Supplementary Note: Single and combined substitutions in a 94-residue minibinder against a Corynebacterium CAP-family protein

The target is a cysteine-rich secretory protein family protein from Corynebacterium, and the sequence used may be one domain of it. Proteins of this family are typically secreted and share a compact fold of helices packed against a sheet.

Target sequence: MAPLATKFIDAPTANATEAQEELHVADADYATSTSAAPSTASTINMDQEILEATNKARAAEGLDPVELNAEMSSDSTTYAQFMSSTKTFEHAEGNFSENIAKSTTKKTAEQLVQDWLDSPGHRANIMDKDVTMMGAGVVHDDNGTHAVQRFF

The site combines three elements. A helical stretch presents E71, M72, D75, T78, Y79, Q81, F82, S85 and T86. The loop that follows runs from K87 to F96 and includes E90, A92, E93 and N95. Strand residues N69, M133, R150 and F152 complete the surface. It is therefore a mixed site, with aromatic and greasy patches set among acidic side chains and exposed loop backbone.

Starting binder sequence: QDEIERRINKQFIADIPRMLRHIRENAGSYTAEQLEKIKSFLKINLENRRKMIKENPGTVRYFESPEEREEYLEKLETLAAEFEELLDSLLARQ

Predicted structure:
């Protein structure tokens, strides 16, 4: 049955973590601040904030910082939107390390990174000494928060 | 660094067909809002990737040859047309 062999379900999902909390979808900066959304002034750059939290944790372990790659962040954001819109929660297929997260509440970058650090598999991806590049994307909407972090 | 960029761009081309296949196989499962969001993010990402490669001659280093770079740009256009056709047809059914 070809439909039963969907690649998303067969993806290596060993490092997926789901945080289940009461739904608090009140992201004023993310969705509702249309006129005050100063497209550049709020600096709501979750990929940069995730990078900073990631590199703080890496530095505490004596590791070199990873660098942010804009293409990887755009790809991560697109995949986060895909998971939110399709209500799936599974790793993408590819030759990279990936952390994903899902929450019923809005999460800060620090909270997302701490959640990953608290999971041994996700922590291993953050603490991999052989990666040099990172990208990340976060989507907040009525389906909660979906986050993606990728390393090469 | 050039090898990492090559891997990033190769991964991107592989991601899009898989996402489109999932959407096609589950076409009745999405609301118009869900489809519009996917369309917006995919369109922007595809356009930005094409622009970055086409408008930056240094990106030729991310490919084995200038011919491979042109083939990649053509594949981006093909994927953009395929996703827009699929998503627009699904949105028209809403």
């Amino acid at each position: 049955m070809a439909p039963l062999a969907t690649k998303f379900i067969d993806a290596p999902t060993a490092n997926a973590t789901e945080a289940q909390e009461e739904l608090h979808v009140a992201d004023a900066d993310y969705a509702t601040s249309t006129s005050a959304a100063p497209s550049t002034a709020s600096t709501i750059n979750m990929d940069q904030e995730i990078l900073e939290a990631t590199n703080k944790a890496r530095a505490a372990e004596g590791l070199d910082p990873v660098e942010l790659n804009a293409e990887m962040s755009s790809d991560s954001t697109t995949y986060a939107q895909f998971m939110s819109s399709t209500k799936t929660f599974e790793h993408a297929e590819g030759n990279f390390s990936e952390n994903i997260a899902k929450s019923t509440t809005k999460k800060t970058a620090e909270q997302l990174v701490q959640d990953w650090l608290d999971s041994p598999g996700h922590r291993a991806n953050i603490m991999d000494k052989d990666v040099t590049m990172m990208g990340a994307g976060v989507v907040h909407d009525d389906n909660g928060t979906h986050a993606v972090q990728r390393f090469f | 660094q050039d090898e990492i960029e090559r891997r990033i761009n190769k991964q991107f081309i592989a991601d899009i067909p898989r996402m489109l296949r999932h959407i096609r196989e589950n076409a009745g499962s999405y609301t118009a809002e869900q489809l519009e969001k996917i369309k917006s993010f995919l369109k922007i990402n595809l356009e930005n990737r094409r622009k970055m490669i086409k408008e930056n001659p240094g990106t030729v280093r991310y490919f084995e040859s200038p011919e491979e770079r042109e083939e990649y740009l053509e594949k981006l256009e093909t994927l953009a047309a395929e996703f827009e056709e699929l998503l627009d047809s699904l949105l028209a059914r809403q």

The binder meets this site mainly through its first two helices. In helix 1, I8 packs on the target's M72 and F152, D15 pairs with R150, and M19 packs on F82. In helix 2, R49 forms a salt bridge with D75. Structures and outcomes alike are computed, not measured: a structure prediction model judges how well each variant's interface holds together, and whether any of these proteins binds is unknown. Each mutant below is compared with the parent sequence, meaning the best design reached by that point.

Mutant 1. The substitution is K37→Q, in helix 2 of the binder. In the parent sequence, K37 packs on the target's Q81 and forms a salt bridge with D141. The change is predicted to be harmless, with no real difference either way, and the parent sequence stays as it was. Q37 makes only faint contact with Q81 and S85, and the charge pairing is gone. The likely inference is that this salt bridge adds little to the modelled interface.

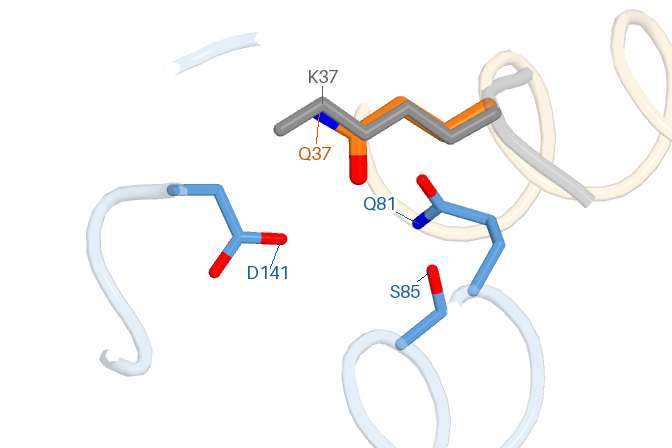
Close-up of K37→Q with target residues Q81, S85 and D141; the old side chain is gray, the new one orange and the target blue. Throughout, dashed lines are the polar contacts of just the one model drawn; only those that persist from model to model count as bonds in the text.

Mutant 2. The substitution is R18→F, in helix 1, where R18 packs on the target's E93. This mutant is predicted to be helpful, and F18 enters the parent sequence. The new ring packs on Y79 and A92 as well as E93. The binder also shifts in its pose, and some contacts elsewhere fall away: H22 with T86, K37 with D141, and F41 with T77. A plausible reason for the gain is that an aromatic side chain suits the greasy surface offered by Y79 and A92.

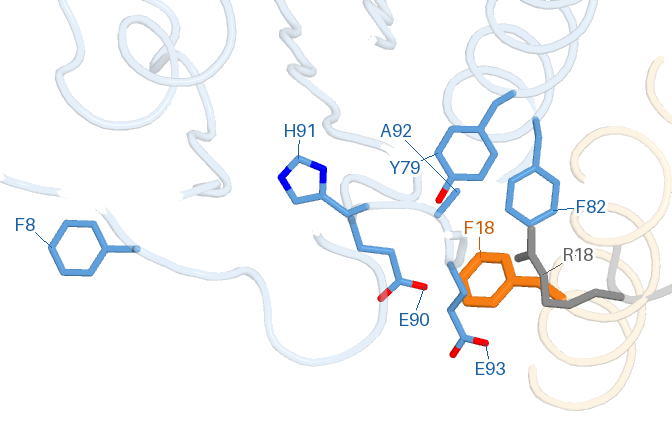
Close-up of R18→F with target residues Y79, F82, A92 and E93.

Mutant 3. Three substitutions come together: R7→K and H22→G in helix 1, and E33→N in helix 2. In the parent sequence, the side chain of R7 hydrogen-bonds to the backbone of the target's N95 and packs on F152. H22 packs on F82 and T88 and hydrogen-bonds to T88, while E33 has no steady contact. The combination is predicted to be severely harmful and is dropped. The model does not settle on a pose it trusts, so no new contacts can be read. Glycine removes the whole H22 side chain, which may contribute, but the three changes cannot be separated.

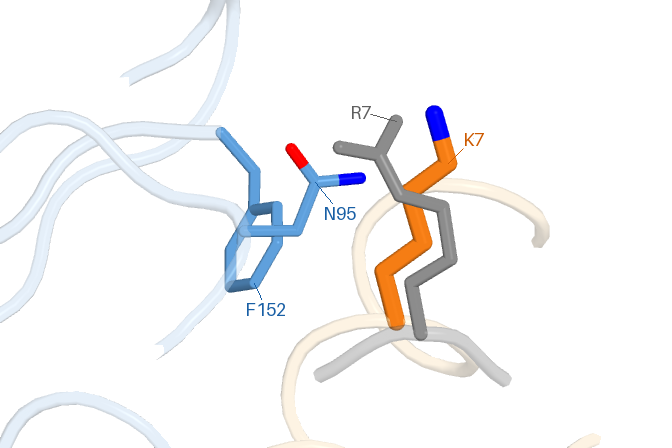
Close-up of R7→K, laid onto the earlier design's pose, with target residues N95 and F152.

Mutant 4. This mutant carries E33→G, I38→A and F41→L, all in helix 2. E33 touches nothing steadily, I38 packs on the target's S85, and F41 packs on T78, Q81 and F82. The set is predicted to be severely harmful, so the parent sequence is kept. A38 now only grazes S85, and L41 keeps T78 and Q81 but loses F82. The pose moves, and M19 loses T78. Smaller side chains probably leave less greasy surface covered, though glycine could also loosen the helix, and the data do not say which change matters most.

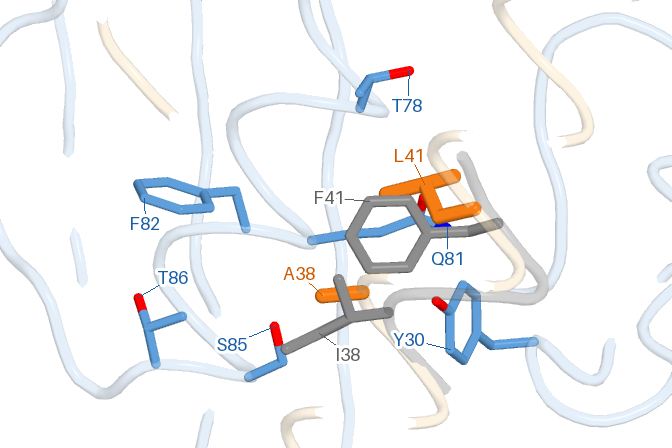
Close-up of F41→L and I38→A with target residues T78, Q81, F82 and S85.

Mutant 5. The substitutions are E5→M and I23→E in helix 1, and Y30→W in the loop after it. E5 hydrogen-bonds to the target's N69 but sits close to E71, which carries the same charge. I23 packs on F82, and Y30 packs on T86. Together they are predicted to be severely harmful, and none is retained. The complex is no longer modelled with confidence, so the fate of each contact is unknown. One suspect is I23→E, which sets a charge where a greasy side chain had met an aromatic ring, but no single change can be blamed.

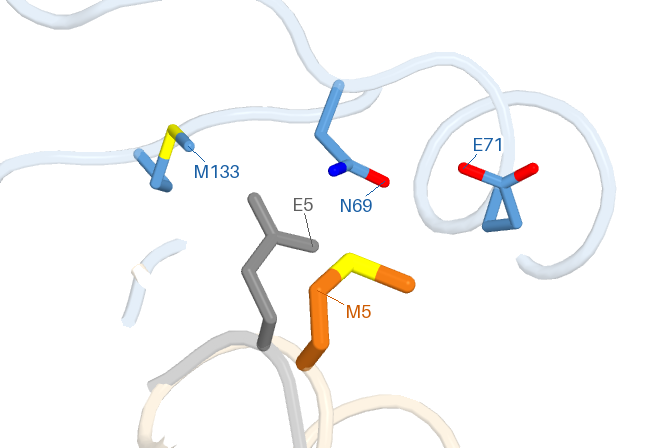
Close-up of E5→M with target residues N69, E71 and M133.

Mutant 6. A single substitution, Q11→F, falls in helix 1. The side chain of Q11 hydrogen-bonds to the backbone of the target's E93 and packs on F96. The change is predicted to be severely harmful, and Q11 remains. No trustworthy pose is returned. Phenylalanine has a side chain that cannot hydrogen-bond to the loop backbone, which likely accounts for at least part of the loss.

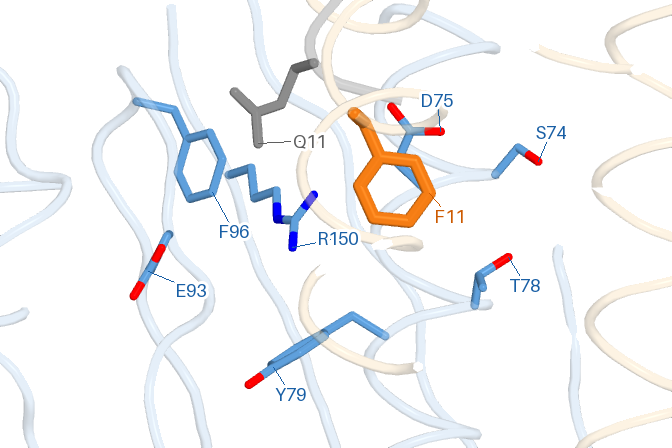
Close-up of Q11→F, laid onto the earlier design's pose, with target residues E93, F96, D75 and Y79.

Mutant 7. The substitution is R49→H, in helix 2. R49 packs on the target's E71 and forms a salt bridge with D75. Its replacement is predicted to be severely harmful, and the parent sequence keeps arginine. The model loses confidence in how the two proteins meet. Histidine is shorter and mostly uncharged at neutral pH, so it is probably a poor partner for this acidic pair.

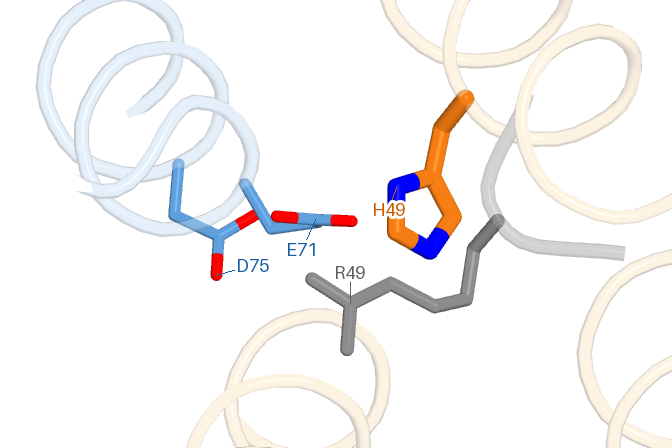
Close-up of R49→H with target residues E71 and D75.

Mutant 8. The substitution R7→L returns to a helix 1 position, now changed alone. R7 hydrogen-bonds through its side chain to the backbone of the target's N95 and packs on F152. The mutant is predicted to be harmless, and the parent sequence is unchanged. L7 still packs on F152 but gives up the hydrogen bond. The pose shifts: I8 gains E71 and H22 gains a hydrogen bond to E90, while M19 loses T78, N45 loses S74 and R49 loses its packing on E71. Greasy contact with F152 may be enough to offset the lost polar one.

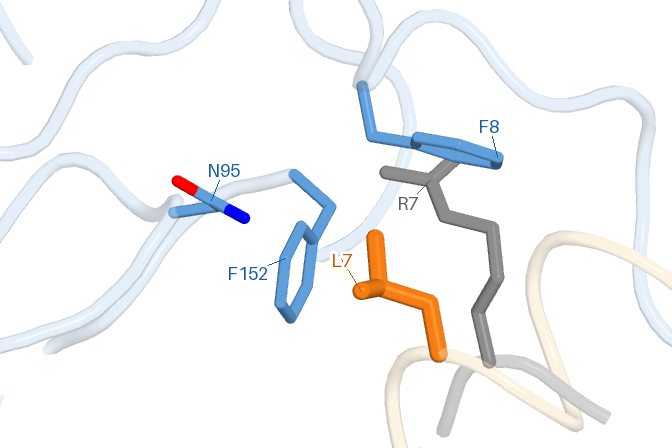
Close-up of R7→L with target residues N95 and F152.

Mutant 9. Three substitutions are made: I8→K in helix 1, with R49→E and M52→N in helix 2. I8 packs on the target's N69, M72 and F152. R49 packs on E71 and pairs with D75, and M52 packs on E71. The combination is predicted to be severely harmful and goes no further. Again no reliable interface emerges. Glutamate at position 49 would set a negative charge near E71 and D75, a likely source of repulsion, although the other two changes may also do damage.

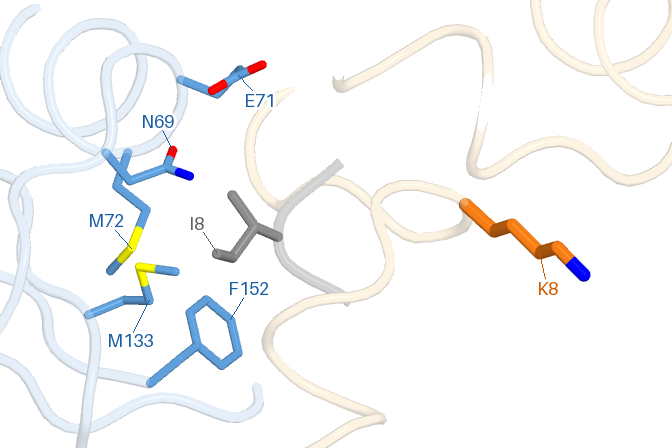
Close-up of I8→K, laid onto the earlier design's pose, with target residues N69, M72 and F152.

Mutant 10. The substitution is H22→Q, in helix 1. H22 packs on the target's F82 and T88 and hydrogen-bonds to T88. The change is predicted to be harmless, and histidine stays in the parent sequence. Q22 still packs on F82 and now hydrogen-bonds to E90, while M19 gains contact with Y79. One polar contact appears to have been exchanged for another of similar worth.

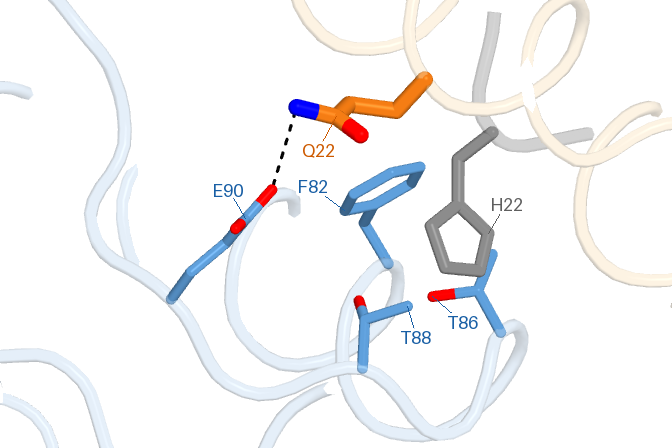
Close-up of H22→Q with target residues F82, T88 and E90.

Mutant 11. The substitution is M19→S, also in helix 1. M19 packs on the target's T78 and F82. Its loss is predicted to be severely harmful, and methionine is kept. The binder cannot be placed with confidence. Serine is small and polar, so it probably cannot fill the space that methionine occupies against F82.

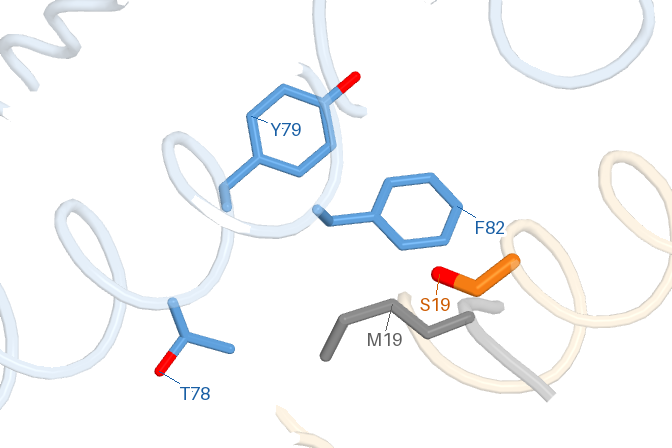
Close-up of M19→S with target residues T78, Y79 and F82.

Mutant 12. The substitutions are E5→Q in helix 1, with L42→K and R49→N in helix 2. E5 hydrogen-bonds to the target's N69 and lies near the like-charged E71. L42 makes only slight contact with T78, and R49 packs on E71 and pairs with D75. The trio is predicted to be severely harmful, and the parent sequence stands. No dependable contacts can be described. Asparagine at position 49 carries no charge to pair with D75, which is a reasonable suspect given the result for R49→H, but this mutant alone cannot settle it.

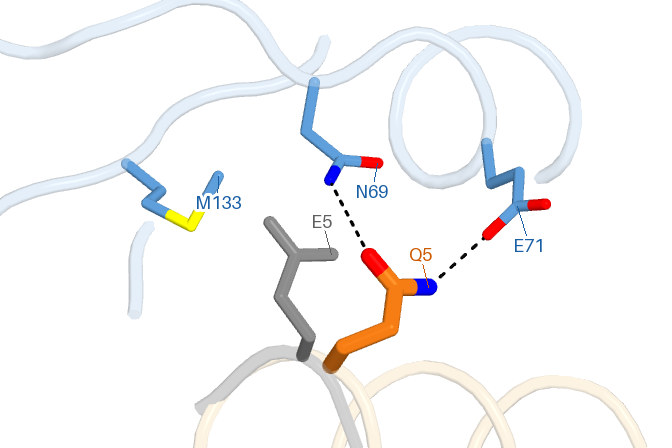
Close-up of E5→Q with target residues N69, E71 and M133.

Mutant 13. The substitution is F41→N, in helix 2. F41 packs on the target's T78, Q81 and F82. Replacing it is predicted to be harmless, and the parent sequence keeps phenylalanine. N41 packs on Q81 alone, while K37 regains its salt bridge with D141. The contacts do not really explain why so much lost packing costs so little.

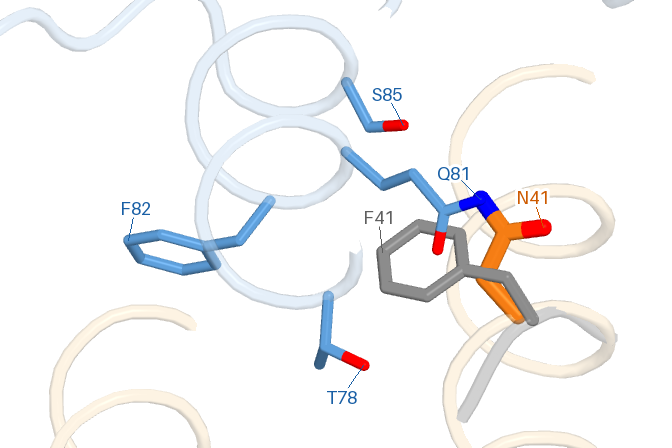
Close-up of F41→N with target residues T78, Q81 and F82.

Mutant 14. The substitution is E5→Q, here made alone. As before, E5 hydrogen-bonds to the target's N69 with E71 close by. This mutant is predicted to be very helpful, a large gain, and Q5 joins the parent sequence. Q5 hydrogen-bonds to both N69 and E71. Elsewhere M19 gains Y79, K37 packs on Q81, and F41 gains T77. The probable reason is that a neutral side chain removes the repulsion from E71 while keeping the ability to hydrogen-bond.

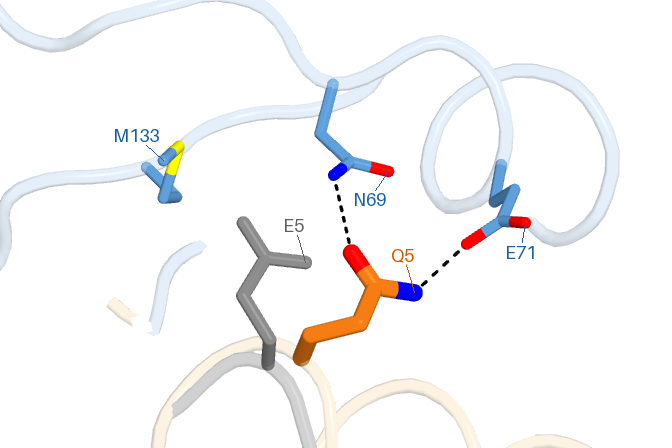
Close-up of E5→Q with target residues N69, E71 and M133.

Mutant 15. Two substitutions are combined: P17→E in helix 1 and K37→Q in helix 2. P17 has no steady contact with the target, and K37 packs on Q81. The pair is predicted to be helpful, and both changes are carried forward. E17 still touches nothing steadily, and Q37 only brushes S85. I23 and F41 gain F82 and I38 gains T86, while Q34 loses its packing on S85, F41 loses T77 and L42 loses T78. Proline generally fits poorly within a helix, so its removal may steady helix 1, but the two effects are not separated.

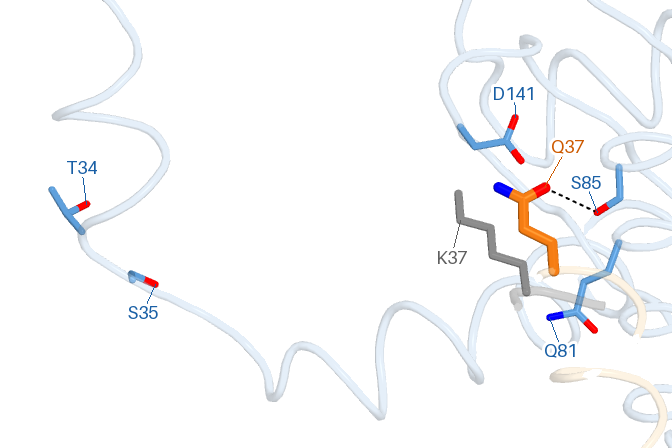
Close-up of K37→Q with target residues Q81, S85 and D141.

Mutant 16. The substitution is F41→I, in helix 2. F41 packs on the target's T78, Q81 and F82. The change is predicted to be harmful, plainly though not drastically, and F41 remains. I41 keeps T78 and Q81 but no longer reaches F82. That lost contact is not a full explanation, since asparagine at this position also gave it up without a predicted cost, albeit in an earlier parent sequence.

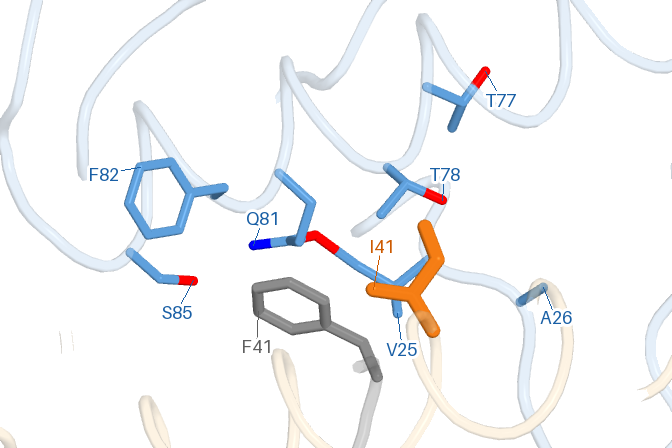
Close-up of F41→I with target residues T78, Q81 and F82.

Mutant 17. The substitutions are N45→A and M52→L in helix 2, and F83→A in helix 4 of the binder. N45 hydrogen-bonds to the target's T78 and packs on it, M52 packs on E71, and F83 has no steady contact. The set is predicted to be helpful, and all three changes enter the parent sequence. A45 still packs on T78 and L52 on E71, while A83 remains without contact. F18 gains F82 and I23 loses it. Alanine and leucine both favor helices, which may help, but credit cannot be divided among the three.

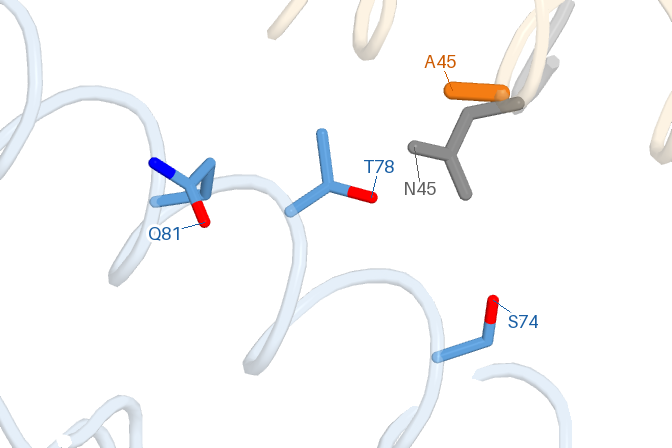
Close-up of N45→A with target residues S74, T78 and Q81.

Mutant 18. The substitution is H22→K, in helix 1. H22 packs on the target's F82 and T88 and hydrogen-bonds to E90. The change is predicted to be harmless, and histidine is retained. K22 packs on F82 and forms a salt bridge with E90. F18 trades F82 for A92, and I23 regains F82. Lysine seems to replace the old contacts with equivalent ones.

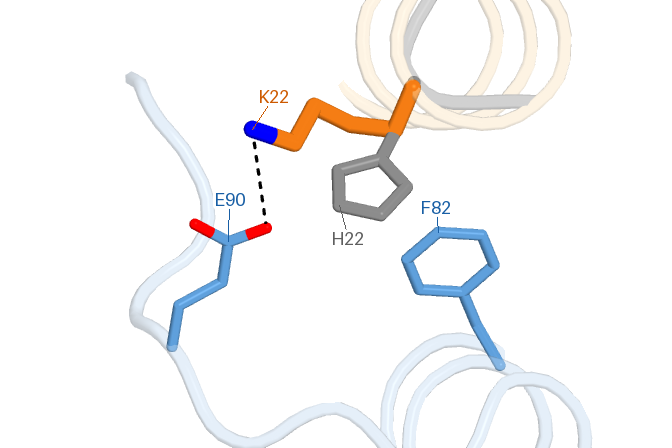
Close-up of H22→K, with the old binder laid onto the new pose, and target residues F82 and E90.

The best design overall is mutant 17. It differs from the starting sequence by E5→Q, P17→E, R18→F, K37→Q, N45→A, M52→L and F83→A, and its predicted improvement over the start is large.

Final binder sequence: QDEIQRRINKQFIADIEFMLRHIRENAGSYTAEQLEQIKSFLKIALENRRKLIKENPGTVRYFESPEEREEYLEKLETLAAEAEELLDSLLARQ

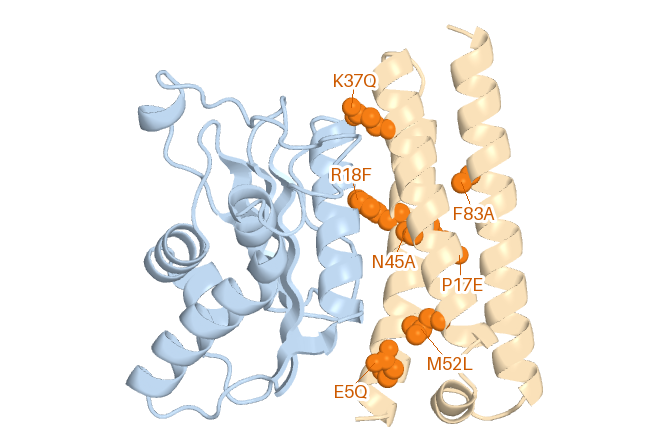
The whole final complex, with the target in pale blue, the binder in pale orange, and the side chains that differ from the start as orange spheres.

What this target wants from a binder

The predictions favor a first helix that matches each part of the site in turn. Near N69 and E71, position 5 does best with a neutral side chain that can hydrogen-bond; glutamine alone brings a large predicted gain over glutamate. Against Y79, F82 and the loop at A92 and E93, position 18 favors an aromatic ring over arginine, and position 19 needs a greasy side chain of methionine's size, not serine. Position 11 should keep glutamine, whose side chain reaches the backbone of E93.

In helix 2, arginine at position 49 is the key residue facing D75. Histidine is predicted to be severely harmful on its own, and glutamate and asparagine appear only in failing combinations. Position 41 is less clear: isoleucine is predicted to be harmful and asparagine harmless, so phenylalanine is the cautious choice.

Other positions are forgiving. Position 7 accepts arginine or leucine, position 22 accepts histidine, glutamine or lysine, and position 37 tolerates the loss of its charge. The advice is to avoid negative charge near E71 and D75, and to avoid small or polar replacements where M19 meets F82. The changes at positions 8, 23, 33, 38 and 42 were tested only within harmful groups, and those at 17, 45, 52 and 83 only within helpful ones, so their individual effects remain open.